Editing an antibody against GrdX

GrdX is a bacterial protein, and the binder here was an antibody Fv. The site was mostly helical, with a short strand and loops at its edge, and mixed charged with hydrophobic side chains. All structures and effects below are predictions from a structural model, likely but not verified by measurement.

Target sequence: MIEPLFIVTNNPMSKEKFEKDYEVIYIDGVAMEVLKKVRDFIHIGHKLLTHPLMGSVKPNETPYRTVCVSKEKLQGLDMQSLEFIENSIVTTEKFLKDFRTPNWSEKILLDFQLIDSDLIDHAIN

Starting antibody: VH: QVQLQESGPGLVKPSQTLSLTCSFSGFSLSTSGVAVGWIRQPSGKGLEWLAYIELSGYTSYNPSLKSRLTISKDTSKNQVSLKITSVTAADTAVYFCARRYIDPFDYWGQGTLVTVSS VL: DIQMTQSTSSLSASVGDRVTITCRASQRIGISLAWYQQKPGKAVKLLIYYTDNLQSGVPSRFSGSGSGTDYTLTISSLQQEDFATYFCQQSKNSRPTFGQGTKLEIK

Here is the predicted structure of the unmutated complex.
């Protein structure tokens, strides 16, 4: 059991699954918007509880990200969290510049939603 | 000290392209979590966000105006530019540039008035 | 897009009054709300970010509160220099939107 947290996600399956027990900030947008919102939270003192690019799926292939951050704010910045989120953003930008997200079928999009939500469910429980 | 200053044409004829430049000092776009953006305000009306841009070239645009807007940067000059195509009288406004940091626009320029008139 | 509504466009008050300005979002925005002050001929000033954090250099008589969709800016004892227009802004996503403003006038 990790510390009190809230969740930032663009994955509708993660929203439905976790909003029963956690505060969920749902972003109707691309995965990069999730990463950048998490970066803003880190700058006001929250820390990462999960790695932003958790899992083995390449950042350009999955359209979904779910990230957990601490509810408690530090007085300053958590430098490890800042390093992880900045590296995650740079990596994602590079992959999106060099490749594009495939035009996946609805069935495959649901599989990515499930993979994303299951990774987080395993990490926090 | 963080400062931003807008420069623009003052007067633009309808159907032309409006070009604005924001020159800033006291920070650079290389600062983590920083962007520069544009907000406008028609006389006696509210604020309307237009666009912002980050060091990486990541841009965000107001969806209702996106087809007419282009935001760009010159990092070495600490400048951000906005172009608005096919202007009409509805584009008459005071145009502000502002720094976006931790989501809010924490520092604003004084604004520059642009009038679209024949 | 997320619409921000300030139901009161104009509010009259006297120096020393406690003033409350409200803002409503069209959907849940969590803590991602800011308040700005605008005076004619001056740069717009950030007052409050992330609902209740006071920007450096802003007097402590300003405070923010709210959650979900309903937010308030409070001025605990109004001063002469506080007569201005106040805007809320959501920053839940990368496409910020502003309320239409509430003009605070001297009574």
């Amino acid at each position: 059991m990790i510390e009190p947290l809230f969740i930032v996600t663009n994955n509708p399956m993660s929203k439905e699954k976790f909003e029963k027990d956690y505060e969920v900030i749902y972003i109707d947008g691309v995965a990069m918007e999730v990463l950048k919102k998490v970066r803003d939270f880190i700058h006001i003192g929250h820390k990462l509880l999960t790695h932003p690019l958790m899992g083995s799926v390449k950042p350009n292939e999955t359209p979904y990200r779910t990230v957990c951050v601490s509810k408690e704010k530090l007085q300053g910045l958590d430098m490890q969290s800042l390093e992880f989120i900045e590296n995650s953003i740079v990596t994602t930008e590079k992959f999106l510049k060099d490749f594009r997200t495939p035009n996946w079928s609805e069935k495959i999009l649901l599989d990515f939603q499930l993979i994303d939500s299951d990774l987080i469910d395993h990490a926090i429980n | 000290q963080v400062q931003l200053q807008e420069s623009g044409p003052g007067l633009v004829k309808p159907s032309q392209t409006l070009s604005l430049t924001c020159s800033f000092s006291g920070f650079s776009l290389s600062t983590s979590g920083v962007a520069v953006g544009w907000i406008r305000q028609p006389s006696g009306k509210g604020l309307e966000w237009l666009a912002y841009i980050e060091l990486s070239g990541y841009t965000s645009y107001n969806p209702s105006l996106k087809s007419r807007l282009t935001i760009s940067k010159d990092t070495s000059k600490n400048q951000v530019s906005l172009k608005i195509t096919s202007v009409t009288a509805a584009d008459t406004a005071v145009y502000f540039c502002a720094r976006r940091y931790i989501d809010p626009f924490d520092y604003w320029g004084q604004g520059t008035l642009v009038t679209v008139s024949s | 897009d997320i619409q921000m509504t300030q139901s009161t466009s104009s509010l009259s008050a006297s120096v020393g009054d406690r003033v409350t300005i409200t803002c409503r979002a069209s959907q849940r925005i969590g803590i991602s709300l800011a308040w700005y002050q605008q005076k004619p001929g001056k740069a717009v000033k950030l007052l409050i970010y992330y609902t209740d954090n006071l920007q450096s250099g802003v007097p402590s008589r300003f405070s923010g509160s709210g959650s979900g969709t309903d937010y308030t800016l409070t001025i605990s004892s109004l001063q002469q220099e506080d007569f201005a227009t106040y805007f809320c802004q959501q920053s839940k996503n990368s496409r910020p939107t502003f309320g239409q403003g509430t003009k605070l006038e001297i009574k």

Antibody residues are marked HC (heavy chain) or LC (light chain), and unmarked residues belong to GrdX. Numbering is sequential along each chain. Each design was made from and compared with the baseline, the best antibody up to that point, and only improvements were carried forward.

The first design, HC p.Tyr101Phe in CDR-H3 with LC p.Gly30Asp in CDR-L1, was computed to be favorable and became the baseline. Lacking the hydroxyl, HC Phe101 gave up a hydrogen bond to His43 and only grazed it. LC Asp30 rested against Ile25, where glycine had made no stable contact, though it sat near the like charge of Glu23. Elsewhere, LC Asp52 gained a salt bridge to Lys73 while HC bonds to Arg39, His43 and Glu93 disappeared. Neither edit could be credited alone.

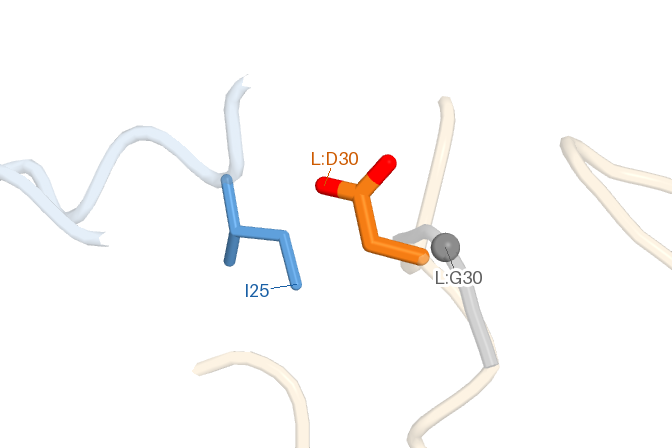
LC p.Gly30Asp beside Ile25, with the old side chain in gray, the new in orange and the target in blue. These views use one predicted model apiece and draw its polar contacts as dashes; the text follows the consensus of the predictions, so the two can differ.

With HC p.Gly33Ala in CDR-H1 and HC p.Tyr58Arg in CDR-H2, computed binding went down sharply. The old residues had only brushed Arg39 and Glu33, respectively, and the variant could not be placed reliably, leaving the cause unclear.

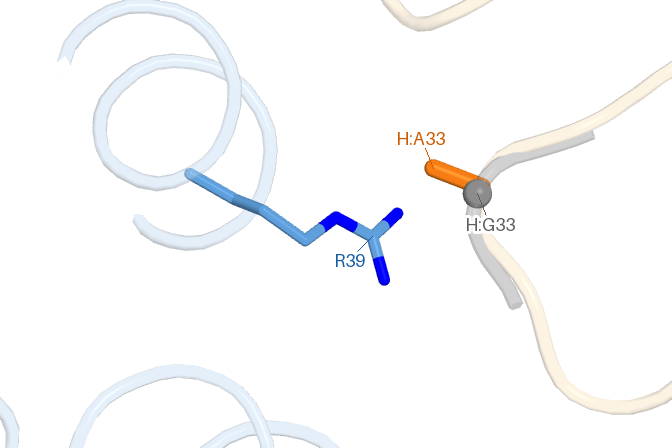
HC p.Gly33Ala near Arg39, overlaid on the baseline pose.

LC p.Ser32Arg, in CDR-L1, was predicted to be very damaging. Serine had hydrogen-bonded to Lys37. No dependable pose emerged, but a long, positive side chain was probably a poor neighbor for that lysine.

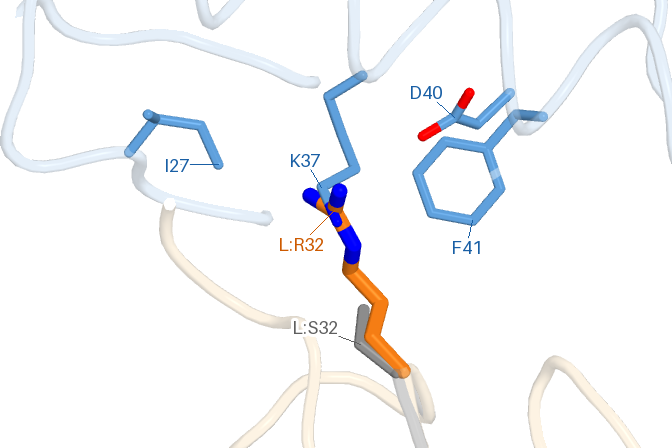
LC p.Ser32Arg among Ile27, Lys37, Asp40 and Phe41, overlaid on the baseline pose.

Pairing HC p.Glu54Ser in CDR-H2 with LC p.Lys92Arg in CDR-L3 was computed to be strongly unfavorable. The glutamate had formed a salt bridge with Lys36, while the lysine had only skimmed Tyr26, Ile27 and Lys37. Losing the bridge was a plausible cause, though the new pose was uncertain.

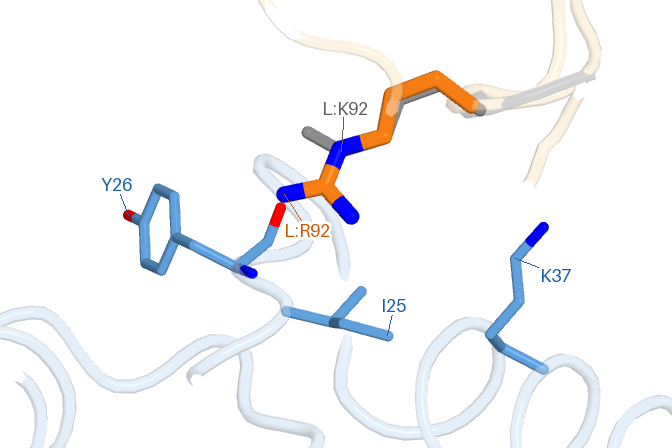
LC p.Lys92Arg near Ile25, Tyr26 and Lys37, overlaid on the baseline pose.

HC p.Asp103Gly, in CDR-H3, left computed binding about level and was not kept. Aspartate had paired with Lys37 but also lay near Asp40, so attraction and repulsion may have been removed together. However, the antibody took a different pose, with the glycine backbone hydrogen-bonded to Glu23, which blurred the comparison.

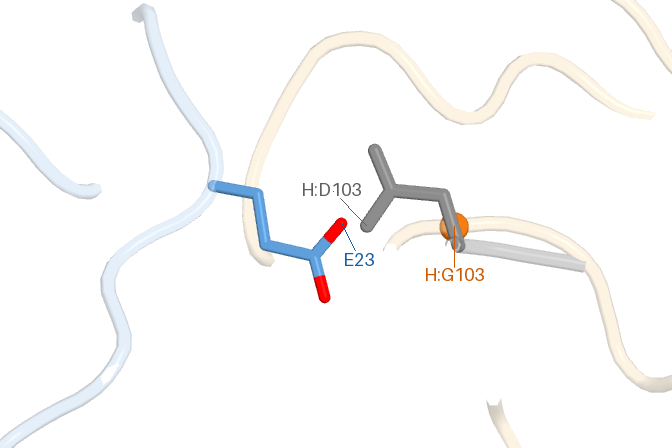
HC p.Asp103Gly beside Glu23, with the old antibody overlaid on the new pose.

LC p.Ile31Val in CDR-L1 and LC p.Asp52Trp in CDR-L2 were together predicted to diminish binding greatly. One shortened a side chain lying against Phe41, and the other replaced the salt-bridge partner of Lys73 with a bulky ring. Either could have mattered, and there was no trustworthy pose to consult.

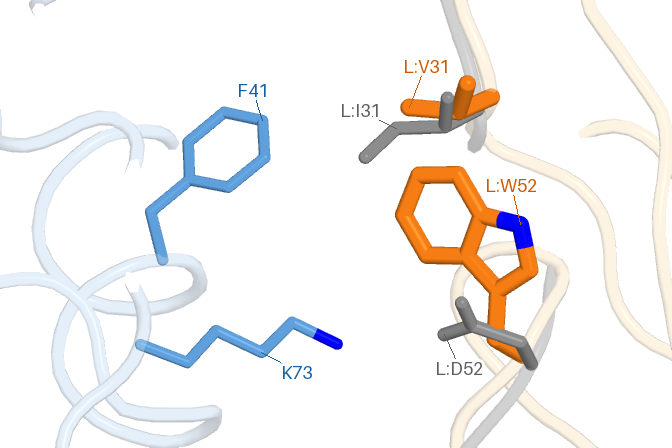
LC p.Asp52Trp and LC p.Ile31Val with Phe41 and Lys73, overlaid on the baseline pose.

For HC p.Gly33Glu with LC p.Ser32Glu, computed binding went far down. Glycine had lain lightly against Arg39 and serine had bonded to Lys37, so acids might have seemed complementary. Glutamate was perhaps too long for one or both spaces, but the variant's placement was unresolved.

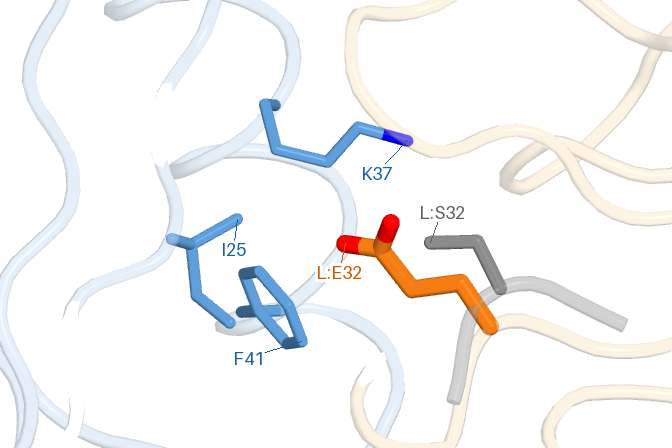
LC p.Ser32Glu with Ile25, Lys37 and Phe41.

The reversion LC p.Asp30Gly, combined with LC p.Lys92Leu, was predicted to boost binding and gave a new baseline. Leucine settled against Ile27, which lysine had only brushed, and glycine removed the negative charge near Glu23 at the cost of packing with Ile25. The HC bonds to Arg39, His43 and Glu93 returned, while the Lys73 bridge was lost. A better hydrophobic match and less repulsion may both have helped.

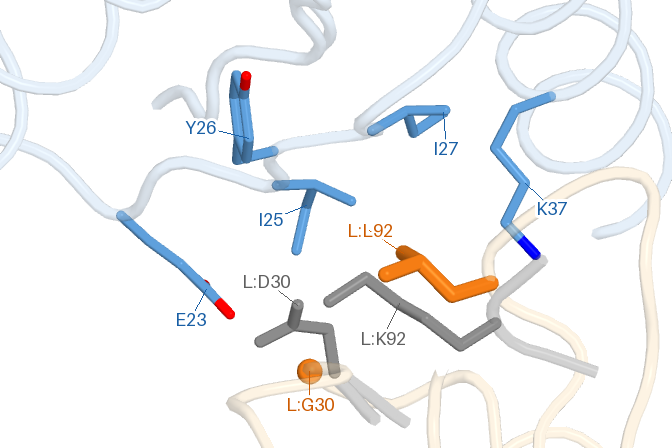
LC p.Lys92Leu and LC p.Asp30Gly with Glu23, Ile25, Tyr26, Ile27 and Lys37.

HC p.Asp103Lys with LC p.Leu92Ile was computed to be highly unfavorable. The charge reversal removed the Lys37 salt bridge and left the new lysine without a stable partner, possibly through repulsion. Isoleucine, which branches closer to the backbone than leucine, leaned on Ile25 instead of Ile27.

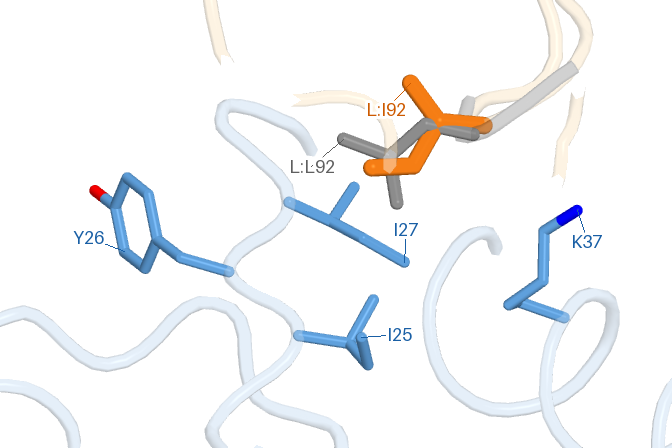
LC p.Leu92Ile among Ile25, Tyr26, Ile27 and Lys37.

Next came LC p.Ser32Asp with LC p.Tyr50Leu, a pair predicted to be tolerated without gain, so the baseline stood. The short acid turned a hydrogen bond with Lys37 into a salt bridge. In CDR-L2, leucine retained Ile44 but lost tyrosine's packing with Phe41 and its hydrogen bond to Lys37. These effects may have canceled.

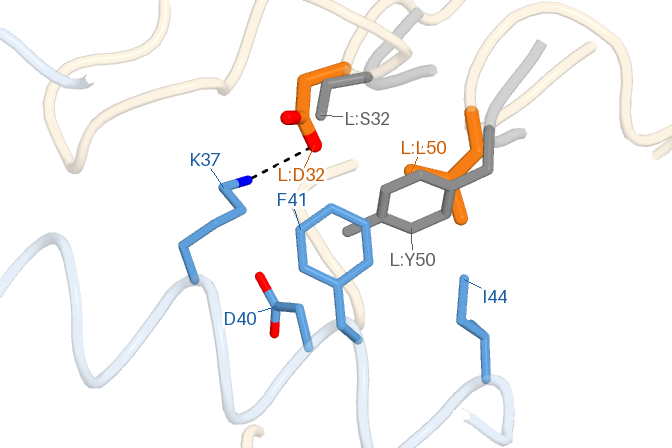
LC p.Tyr50Leu and LC p.Ser32Asp with Lys37, Asp40, Phe41 and Ile44.

With LC p.Ile31Pro alone, computed binding went up, and the edit joined the baseline. Isoleucine had rested against Phe41, whereas proline engaged both Phe41 and Ile25. Its compact ring probably suited this hydrophobic patch and may also have stiffened CDR-L1.

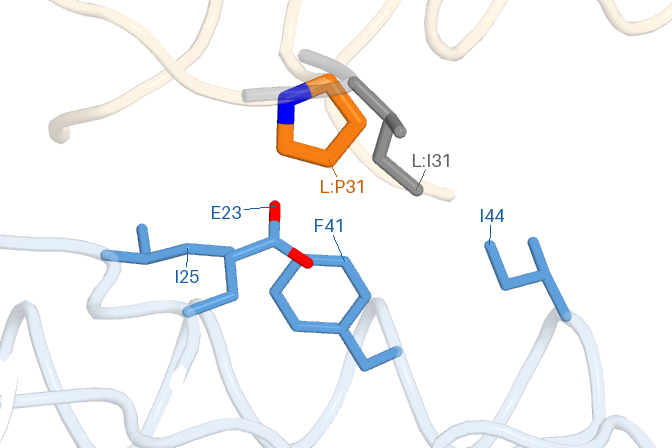
LC p.Ile31Pro with Glu23, Ile25, Phe41 and Ile44.

Combining HC p.Ile102Val in CDR-H3 with LC p.Asn93Tyr in CDR-L3 was predicted to be severely damaging. Valine retained the contacts with Asp40, His43 and Ile44, and tyrosine packed against Ile27, which asparagine had only grazed. Neighboring LC Ser94 exchanged its backbone hydrogen bond to Glu33 for a side-chain one. These contacts did not explain so large a drop.

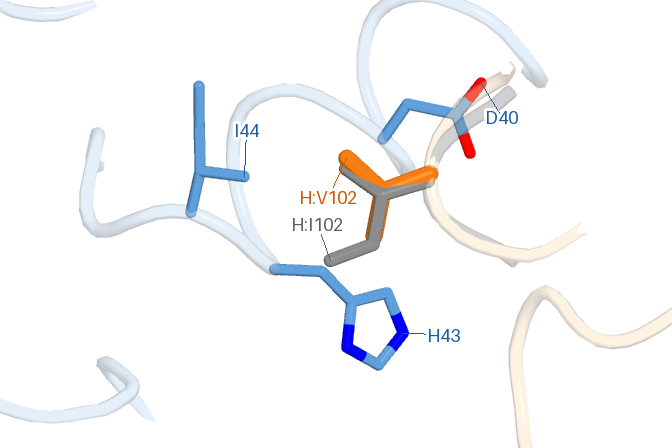
HC p.Ile102Val with Asp40, His43 and Ile44.

HC p.Ser56Thr, in CDR-H2, was computed to be about neutral and was set aside. Both side chains offered a hydroxyl to Glu93, and the extra methyl group apparently added little.

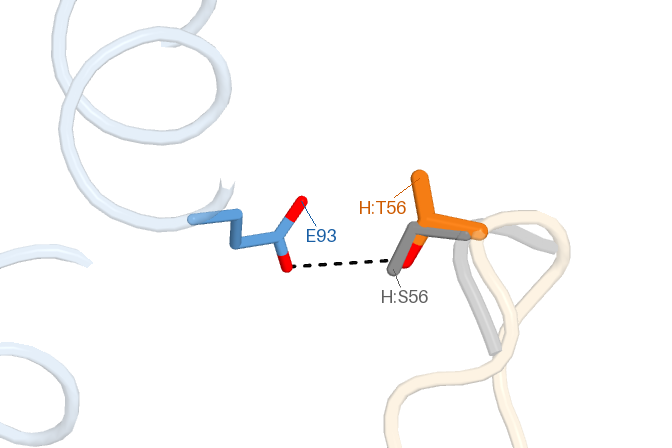
HC p.Ser56Thr beside Glu93.

HC p.Ser32Met in CDR-H1, together with HC p.Glu54Leu, sent computed binding steeply down. Serine had hydrogen-bonded to His43 and Glu86, and glutamate had bridged Lys36 and Arg39. The variant had no reliable pose, plausibly because hydrophobic side chains could not replace those polar links.

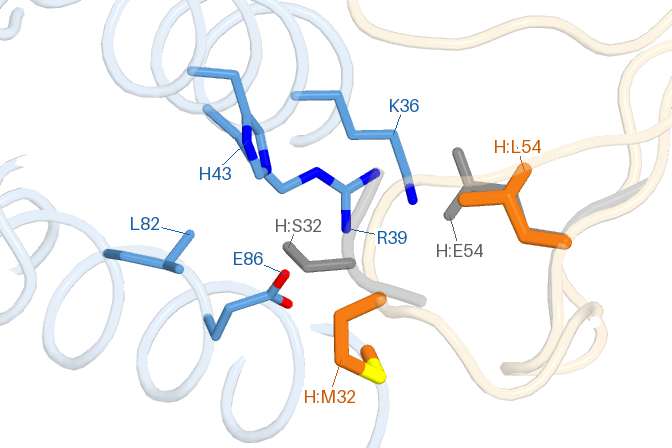
HC p.Ser32Met and HC p.Glu54Leu with Lys36, Arg39, His43, Leu82 and Glu86, overlaid on the baseline pose.

A design carrying HC p.Arg100Ile in CDR-H3 and LC p.Leu92Ile was predicted to diminish binding. Arginine's faint contact with Asp40 vanished, and LC Ile92 again met Ile25 rather than Ile27. Both designs with that LC edit fared poorly, but it was never tested alone.

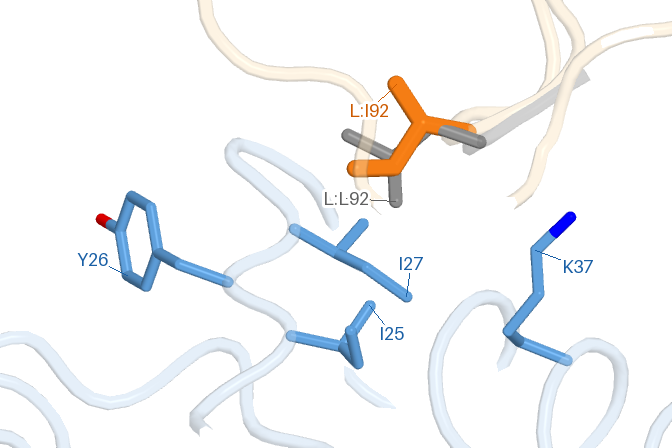
LC p.Leu92Ile near Ile25, Tyr26, Ile27 and Lys37.

LC p.Tyr50Ile was predicted to be tolerated, with too little change to replace the baseline. Isoleucine held on to Ile44 while giving up Phe41 and the hydrogen bond to Lys37, suggesting that the ring and hydroxyl were dispensable.

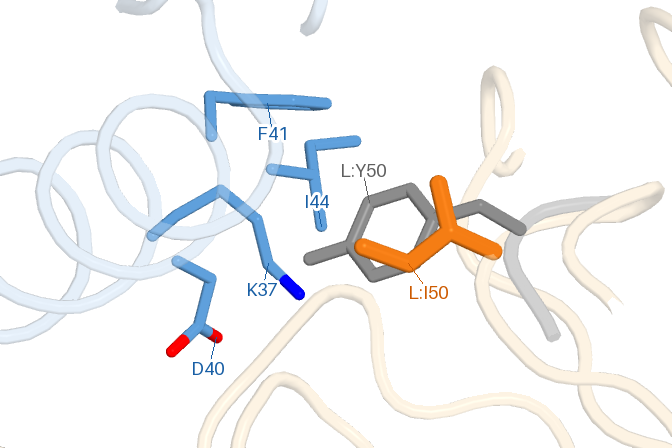
LC p.Tyr50Ile with Lys37, Asp40, Phe41 and Ile44.

HC p.Ile102Val with LC p.Leu92Asn was computed to be favorable, and both edits were kept. Valine still lay against Asp40 and Ile44, though no longer His43. Asparagine traded packing with Ile27 for hydrogen bonds to the backbone of Tyr26 and Asp28. LC Gln27 and LC Asn93 also gained bonds to Asp28, while LC Tyr50 lost its bond to Lys37. An amide can both donate and accept hydrogen bonds, which likely suited this stretch of backbone. Valine's presence here also suggested that LC Tyr93 had caused the earlier drop.

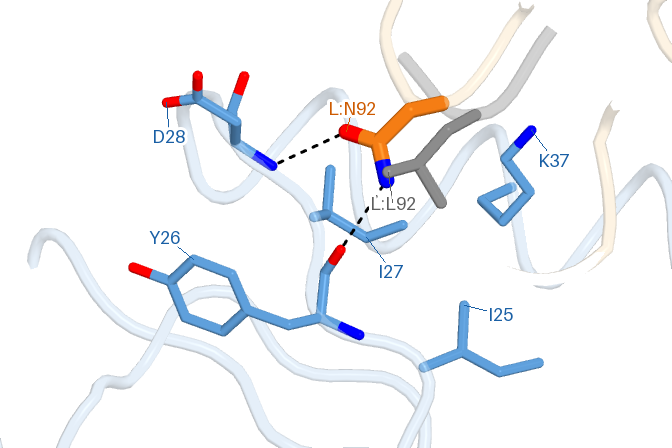
LC p.Leu92Asn with Ile25, Tyr26, Ile27, Asp28 and Lys37.

That design was the best overall, with predicted binding far better than at the start. It carried HC p.Tyr101Phe, HC p.Ile102Val, LC p.Ile31Pro and LC p.Lys92Asn.

Final antibody: VH: QVQLQESGPGLVKPSQTLSLTCSFSGFSLSTSGVAVGWIRQPSGKGLEWLAYIELSGYTSYNPSLKSRLTISKDTSKNQVSLKITSVTAADTAVYFCARRFVDPFDYWGQGTLVTVSS VL: DIQMTQSTSSLSASVGDRVTITCRASQRIGPSLAWYQQKPGKAVKLLIYYTDNLQSGVPSRFSGSGSGTDYTLTISSLQQEDFATYFCQQSNNSRPTFGQGTKLEIK

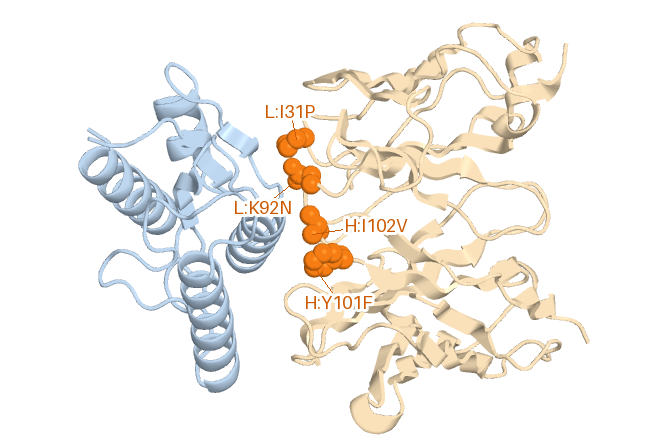
The whole final complex, with GrdX in pale blue, the antibody in pale orange and the side chains that differ from the start as orange spheres.

On the charged helical surface of GrdX, the predictions favored polar partners: HC Glu54 for Lys36 and Arg39, HC Asp103 and a short polar residue at LC 32 for Lys37, HC Arg100 for Asp40, and LC Arg95 for Glu33. Small hydroxyl side chains suited HC 32, facing His43 and Glu86, and HC 56, facing Glu93. For the hydrophobic patch of Ile25, Phe41 and Ile44, they favored proline at LC 31 and accepted more than one hydrophobic side chain at LC 50 and HC 102. Along the backbone of Tyr26 and Asp28, the best design used asparagines at LC 92 and LC 93.

The predictions argued against long side chains at LC 32 and, less certainly because the edits came in pairs, against replacing HC Gly33, removing the acid at HC 54, reversing the charge at HC 103, or placing isoleucine at LC 92 or a large ring at LC 52 or LC 93.